The target is a SagB/ThcOx family dehydrogenase from Halobacteriaceae.

Target sequence: MELGDVSQLLWAAQGETDADGHRAAPSAGATYPLEVFCLVARDGVPELDAGIYRYRPASHSLVQVGSEPVQTELRAASYDQAWVEEAPVALLIAGVEERTAREYGARAGELYVPMEAGHVGENIHLQVESLGLATVSVGGFEDTAVADVMGFEDERPLAIYPIGQRAD

Starting nanobody, numbered sequentially along the chain: DVQLQESGGGLVQAGGSLRLSCAASGSVRSLLQMGWWRQAPGKEREFVARITLFGVTKLADSVKGRFTISIDSAENTLALQMNRLKPEDTAVYYCFAENSNLYWGQGTQVTVSS

All structures and binding effects described here are computational predictions, not measurements.

## Round 1: L31→Y/F54→Y/V56→Y

The nanobody's L31, in CDR1, grazed the target's R166. In CDR2, V56 rested against the target's E86, and F54 nestled among W83, A87, A134, P162, I163 and G164. Making all three tyrosine sharply decreased predicted affinity, and the complex could not be modelled reliably. Added bulk or a buried hydroxyl may have been responsible, but no single mutation could be blamed.

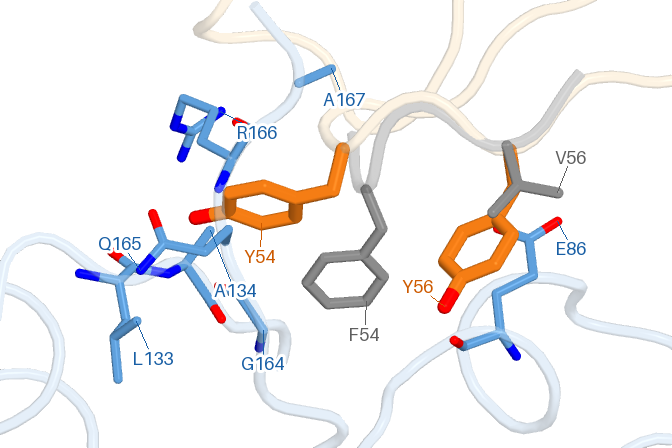
F54→Y/V56→Y overlaid on the earlier pose near the target's E86, A134 and G164, with old side chains gray, new ones orange and target residues blue. Dashes in these pictures mark polar contacts in a single prediction; the discussion ignores those that don't recur across predictions.

## Round 2: F54→G

This mutation removed only the F54 side chain from its largely nonpolar pocket. It was predicted to be strongly deleterious, and no dependable binding mode emerged. The ring probably served as a hydrophobic anchor.

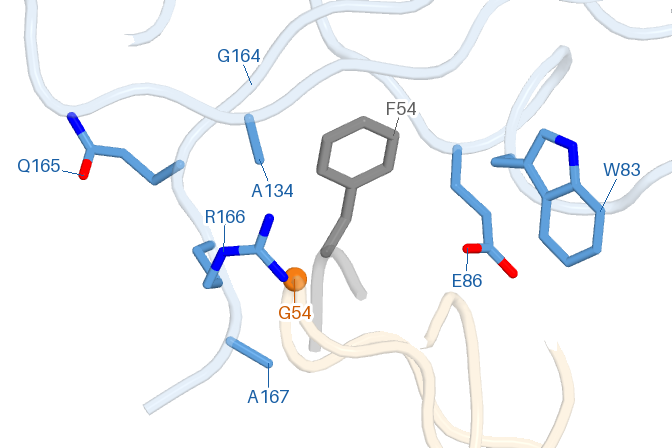
F54→G overlaid on the earlier pose near the target's W83, A134 and G164.

## Round 3: L32→V

The nanobody's L32 lay against the target's W83 and V136. Predicted affinity increased with valine, making this the best design so far. V32 kept both partners, so the shorter side chain may simply have fitted more comfortably.

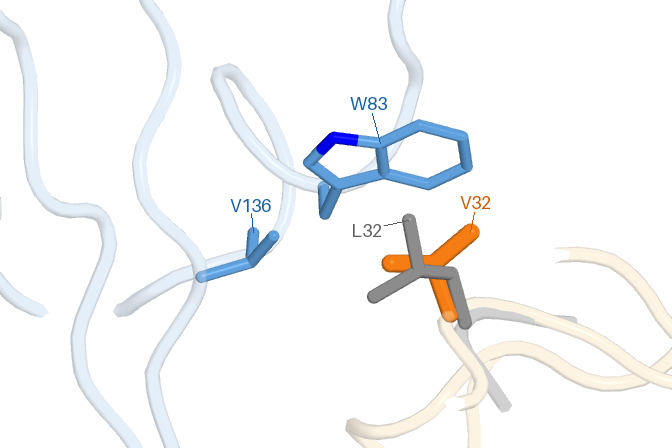
L32→V beside the target's W83 and V136.

## Round 4: Q33→W

Next door, Q33 also leaned on the target's W83. Tryptophan here caused a large drop in predicted affinity and left the nanobody's placement uncertain. There may have been no room for a second indole beside W83.

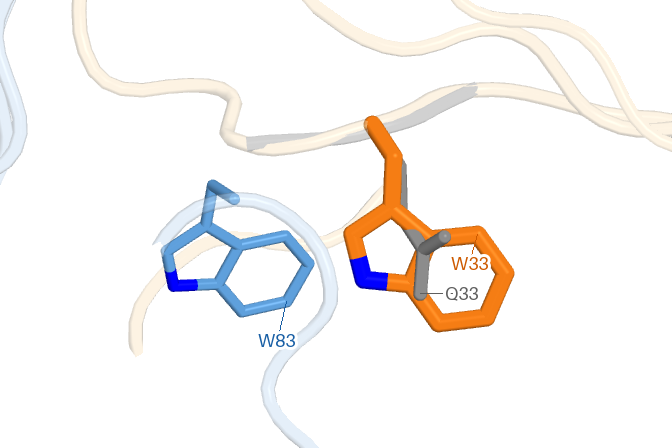
Q33→W overlaid on the earlier pose beside the target's W83.

## Round 5: V32→Y

Tyrosine replaced the valine that touched the target's W83 and V136. The mutation was predicted to be deleterious. Y32 reached the same two residues, suggesting that its ring added bulk without finding a new partner.

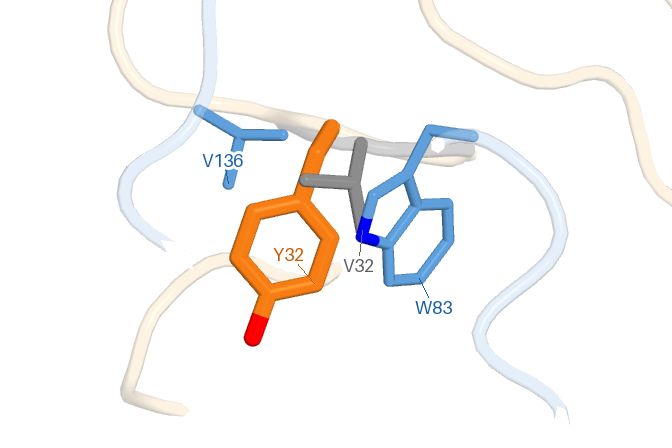
V32→Y beside the target's W83 and V136.

## Round 6: V32→L/T52→N/E98→Q

V32 sat against the target's W83 and V136, T52 hydrogen-bonded to and rested on E86, and E98 in CDR3 had no consistent partner. Predicted affinity fell steeply. L32 kept its neighbours and N52 kept the hydrogen bond, but the close fit against E86 was lost, and the nanobody's Q33 and L53 came away from W83. Undoing round 3 probably contributed, though the other mutations' shares were unknown.

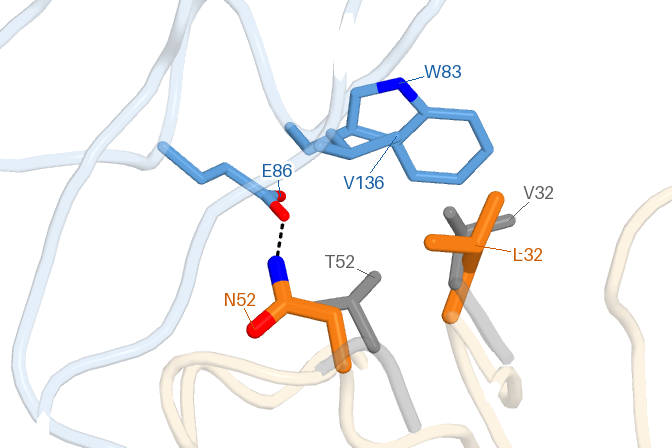
V32→L/T52→N near the target's W83, E86 and V136.

## Round 7: L31→R

L31, in only glancing contact with the target's R166, became arginine. This was predicted to be highly deleterious, with no trustworthy model of the complex. Repulsion from R166 was one possibility, although the leucine may also have supported the shape of CDR1.

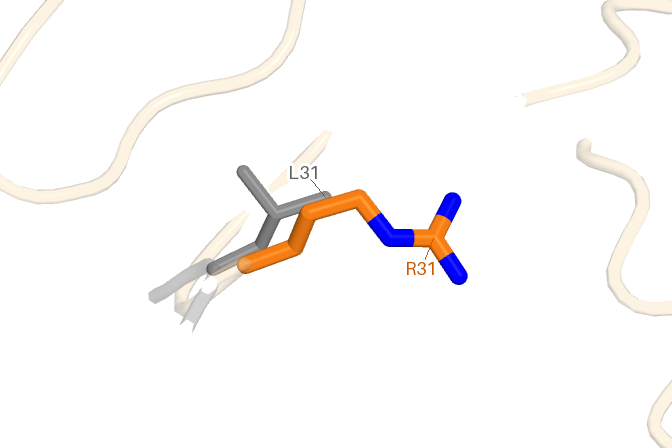
L31→R overlaid on the earlier pose, with no target residue near enough to draw.

## Round 8: F54→L

Leucine kept position 54 hydrophobic but removed the ring that lay between the target's W83, A134 and P162–G164. Predicted affinity decreased greatly. The nanobody was modelled in a different pose, with L54 against the target's L3, S7, L10, H60 and L62. Hydrophobicity alone was apparently not enough for the original pocket.

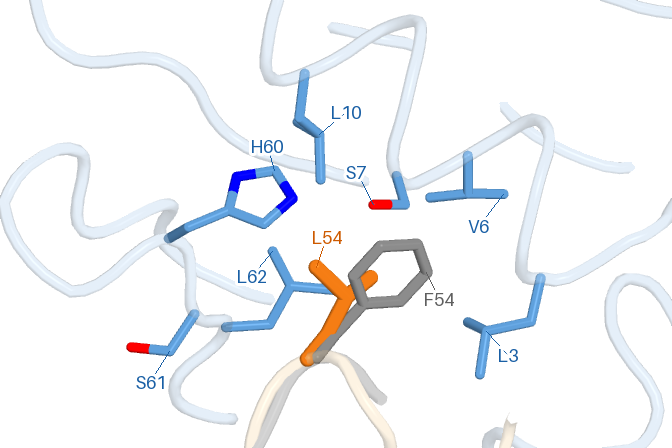
F54→L with the old binder overlaid on the variant's pose, near the target's L3, L10, H60 and L62.

## Round 9: R29→K/Q33→E/T52→R

R29 formed a salt bridge with the target's E129 and a backbone hydrogen bond to R166, whose positive charge lay close to its own. Q33 touched W83, and T52 hydrogen-bonded to E86. Together, the mutations were predicted to be beneficial, and all three were carried forward.

K29 kept both bonds without the close like-charge approach, while E33 no longer held onto the target. R52 touched A82 and took over the salt bridge to E86 that the nanobody's R50 had made at the start, along with its proximity to the target's R75. The nanobody's I51 gained contact with A167, and L53 traded W83 for R166. Better charge placement may explain the gain, but no mutation was tested alone.

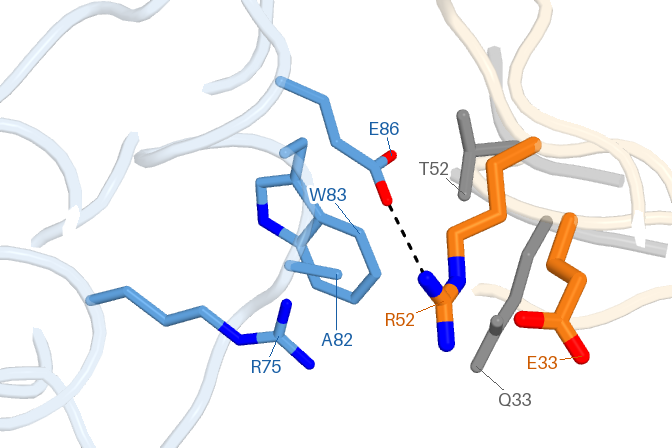
Q33→E/T52→R near the target's R75, A82, W83 and E86.

## Round 10: R50→Y/L53→M

By now R50 had no regular partner on the target. L53 touched V136 and R166 and shared a backbone hydrogen bond with A167. Predicted affinity rose, and this pair joined the best design so far.

M53 kept that bond and stretched across the target's W83, A134, T135 and V136, while Y50 stayed clear. The nanobody's L31 also gained a backbone hydrogen bond to R166, F54 reached E86, and framework residue S73 settled against D168. Flexible methionine plausibly filled its space better, though removing the charge beside R52 could also have helped.

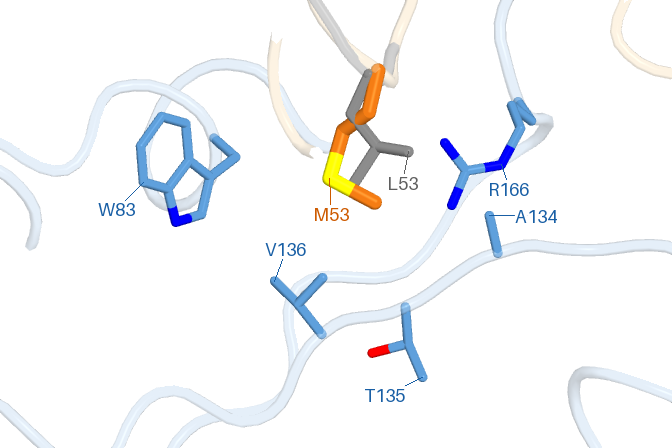
L53→M among the target's W83, A134, T135, V136 and R166.

## Round 11: M53→N/V56→K

Polar side chains replaced M53, which spanned the target's W83 and A134–V136, and V56, which lay against E86. The pair was predicted to be severely deleterious, and no reliable complex formed. Lysine might have paired with E86, but any such benefit was presumably outweighed by lost nonpolar contact.

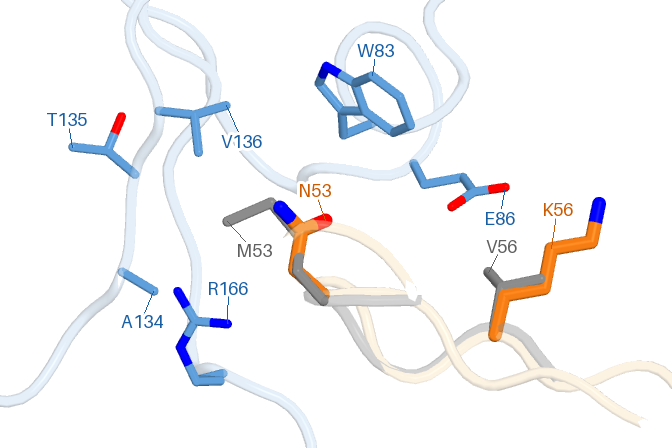
M53→N/V56→K overlaid on the earlier pose near the target's W83, E86 and V136.

## Round 12: I51→F

The nanobody's I51 rested against the target's A167. With phenylalanine, predicted affinity dropped sharply. F51 still touched A167, and framework residue I71 gained contact with D168, but S73 lost its contact with R166 and its backbone hydrogen bond to D168. The larger ring may have pushed this stretch of framework out of position.

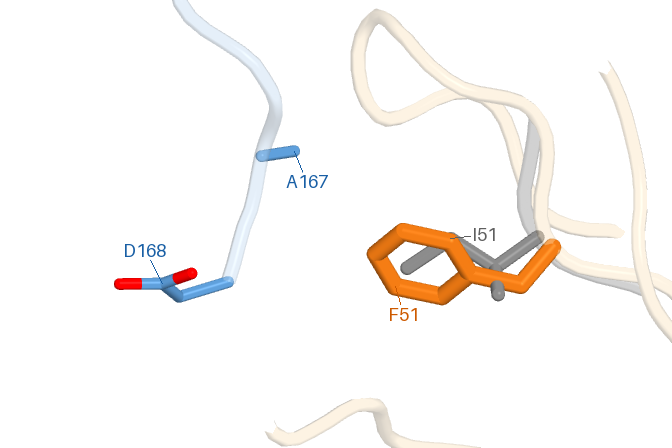
I51→F beside the target's A167 and D168.

## Round 13: V32→A

This mutation trimmed the side chain lying against the target's W83 and V136. Predicted affinity decreased. A32 reached only W83, and the nanobody's I51 slipped off A167, while S73 exchanged close packing with D168 for an extra hydrogen bond. Alanine was probably too small to span the patch.

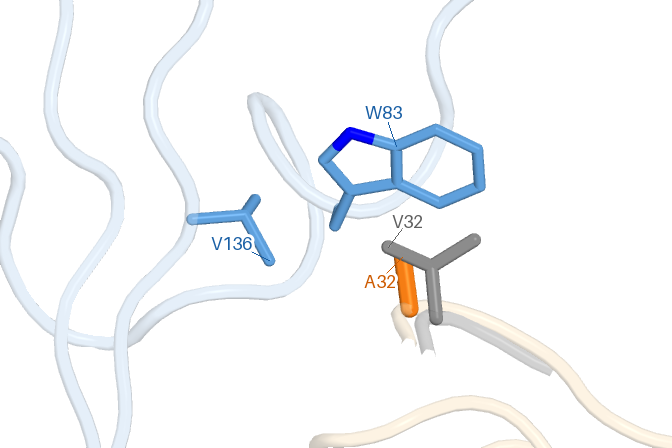
V32→A beside the target's W83 and V136.

## Round 14: L31→G/M53→V/F54→L

Three side chains shrank: L31, whose backbone bonded to the target's R166, M53, which lay across W83 and A134–V136, and F54 in the neighbouring pocket. The predicted effect was strongly deleterious, leaving the binding mode unresolved. Given round 8, F54→L alone might have been enough to cause this.

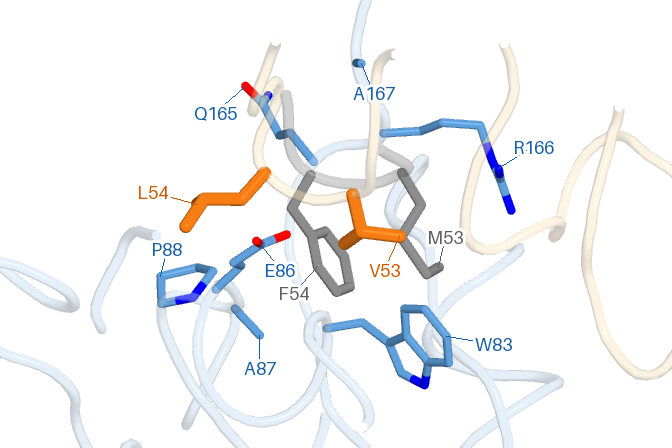
M53→V/F54→L overlaid on the earlier pose near the target's W83, E86 and A87.

## Round 15: V32→I

Isoleucine added one carbon to the valine touching the target's W83 and V136. This was predicted to be deleterious. The unchanged contacts offered no explanation, but the leucine, tyrosine and alanine results also pointed to a space suited to valine's size.

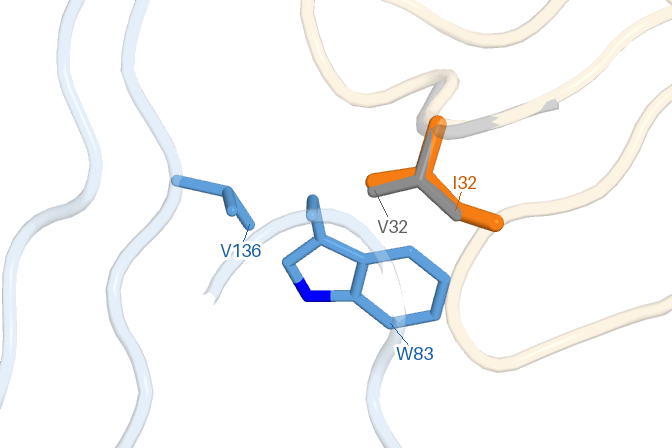
V32→I beside the target's W83 and V136.

## Round 16: L31→Y/F54→L/G55→S

L31 made its backbone bond to the target's R166, F54 filled its pocket, and G55 just brushed A167. Mutating all three brought a large decrease in predicted affinity and no credible pose. Losing the phenylalanine was again a likely cause, so little could be learned about the other two mutations.

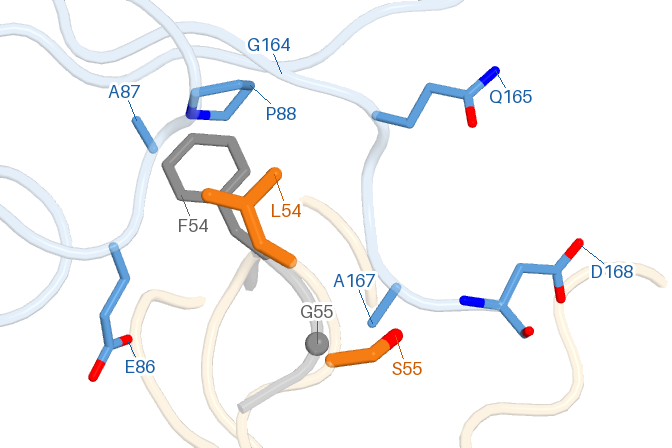
F54→L/G55→S overlaid on the earlier pose near the target's E86, G164 and A167.

## Round 17: M53→F/V56→I

Both M53, against the target's W83 and A134–V136, and V56, against E86, became bulkier while staying hydrophobic. Predicted affinity fell heavily, and the nanobody could not be placed with confidence. A rigid ring may not have fitted where methionine could bend, although isoleucine could also have crowded the loop.

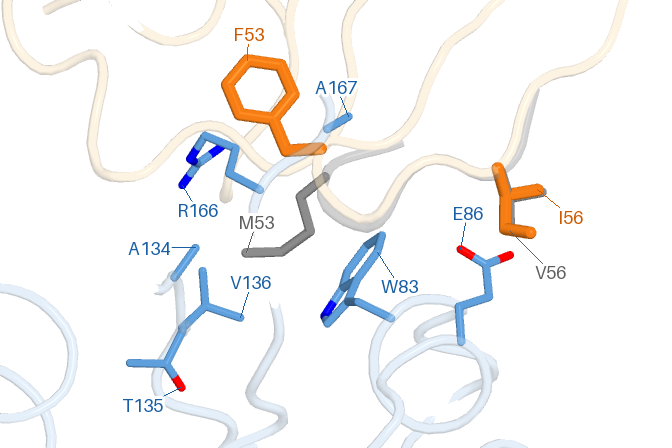
M53→F/V56→I overlaid on the earlier pose near the target's W83, E86 and V136.

## Round 18: V28→I/V56→G

The nanobody's V28 lightly touched the target's R166, and V56 lay against E86. The combination was predicted to be strongly deleterious. Neither new residue maintained a target contact, M53 lost W83, and I71 lost A167. Glycine may have loosened CDR2, but its effect was not separated from that of V28→I.

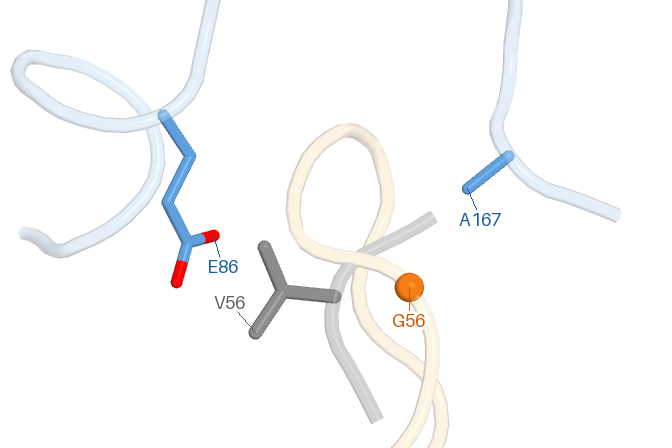
V56→G near the target's E86 and A167.

## What the predictions favor

The best design overall came from round 10 and carried R29→K/L32→V/Q33→E/R50→Y/T52→R/L53→M. Its interface was modelled with confidence, and its predicted affinity was far higher than at the start.

Final sequence: DVQLQESGGGLVQAGGSLRLSCAASGSVKSLVEMGWWRQAPGKEREFVAYIRMFGVTKLADSVKGRFTISIDSAENTLALQMNRLKPEDTAVYYCFAENSNLYWGQGTQVTVSS

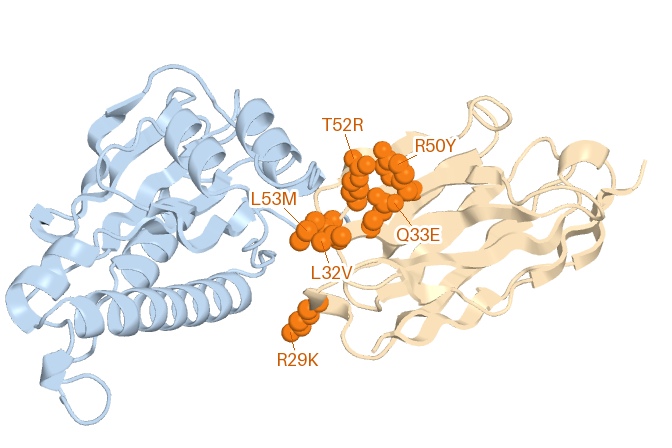
The whole final complex, with the target pale blue, the nanobody pale orange and side chains that differ from the start as orange spheres.

The predictions favor a closely fitted hydrophobic centre built from CDR1 and CDR2. Phenylalanine at nanobody position 54 fills the pocket lined by the target's W83, A87, A134 and P162–G164, and valine at 32 suits W83 and V136 better than the larger or smaller residues tried. With less direct evidence, they favor flexible methionine at 53 across W83 and A134–V136, and valine at 56 against E86.

Around that centre, the favored design pairs the nanobody's K29 with the target's E129 and R52 with E86, although these mutations were only tested within a group. Its L31, I51, M53 and framework S73 hold the target's R166–D168 stretch, largely through backbone hydrogen bonds. The predictions argue against replacing F54, putting arginine at 31, or adding aromatic bulk at 32, 33 or 51.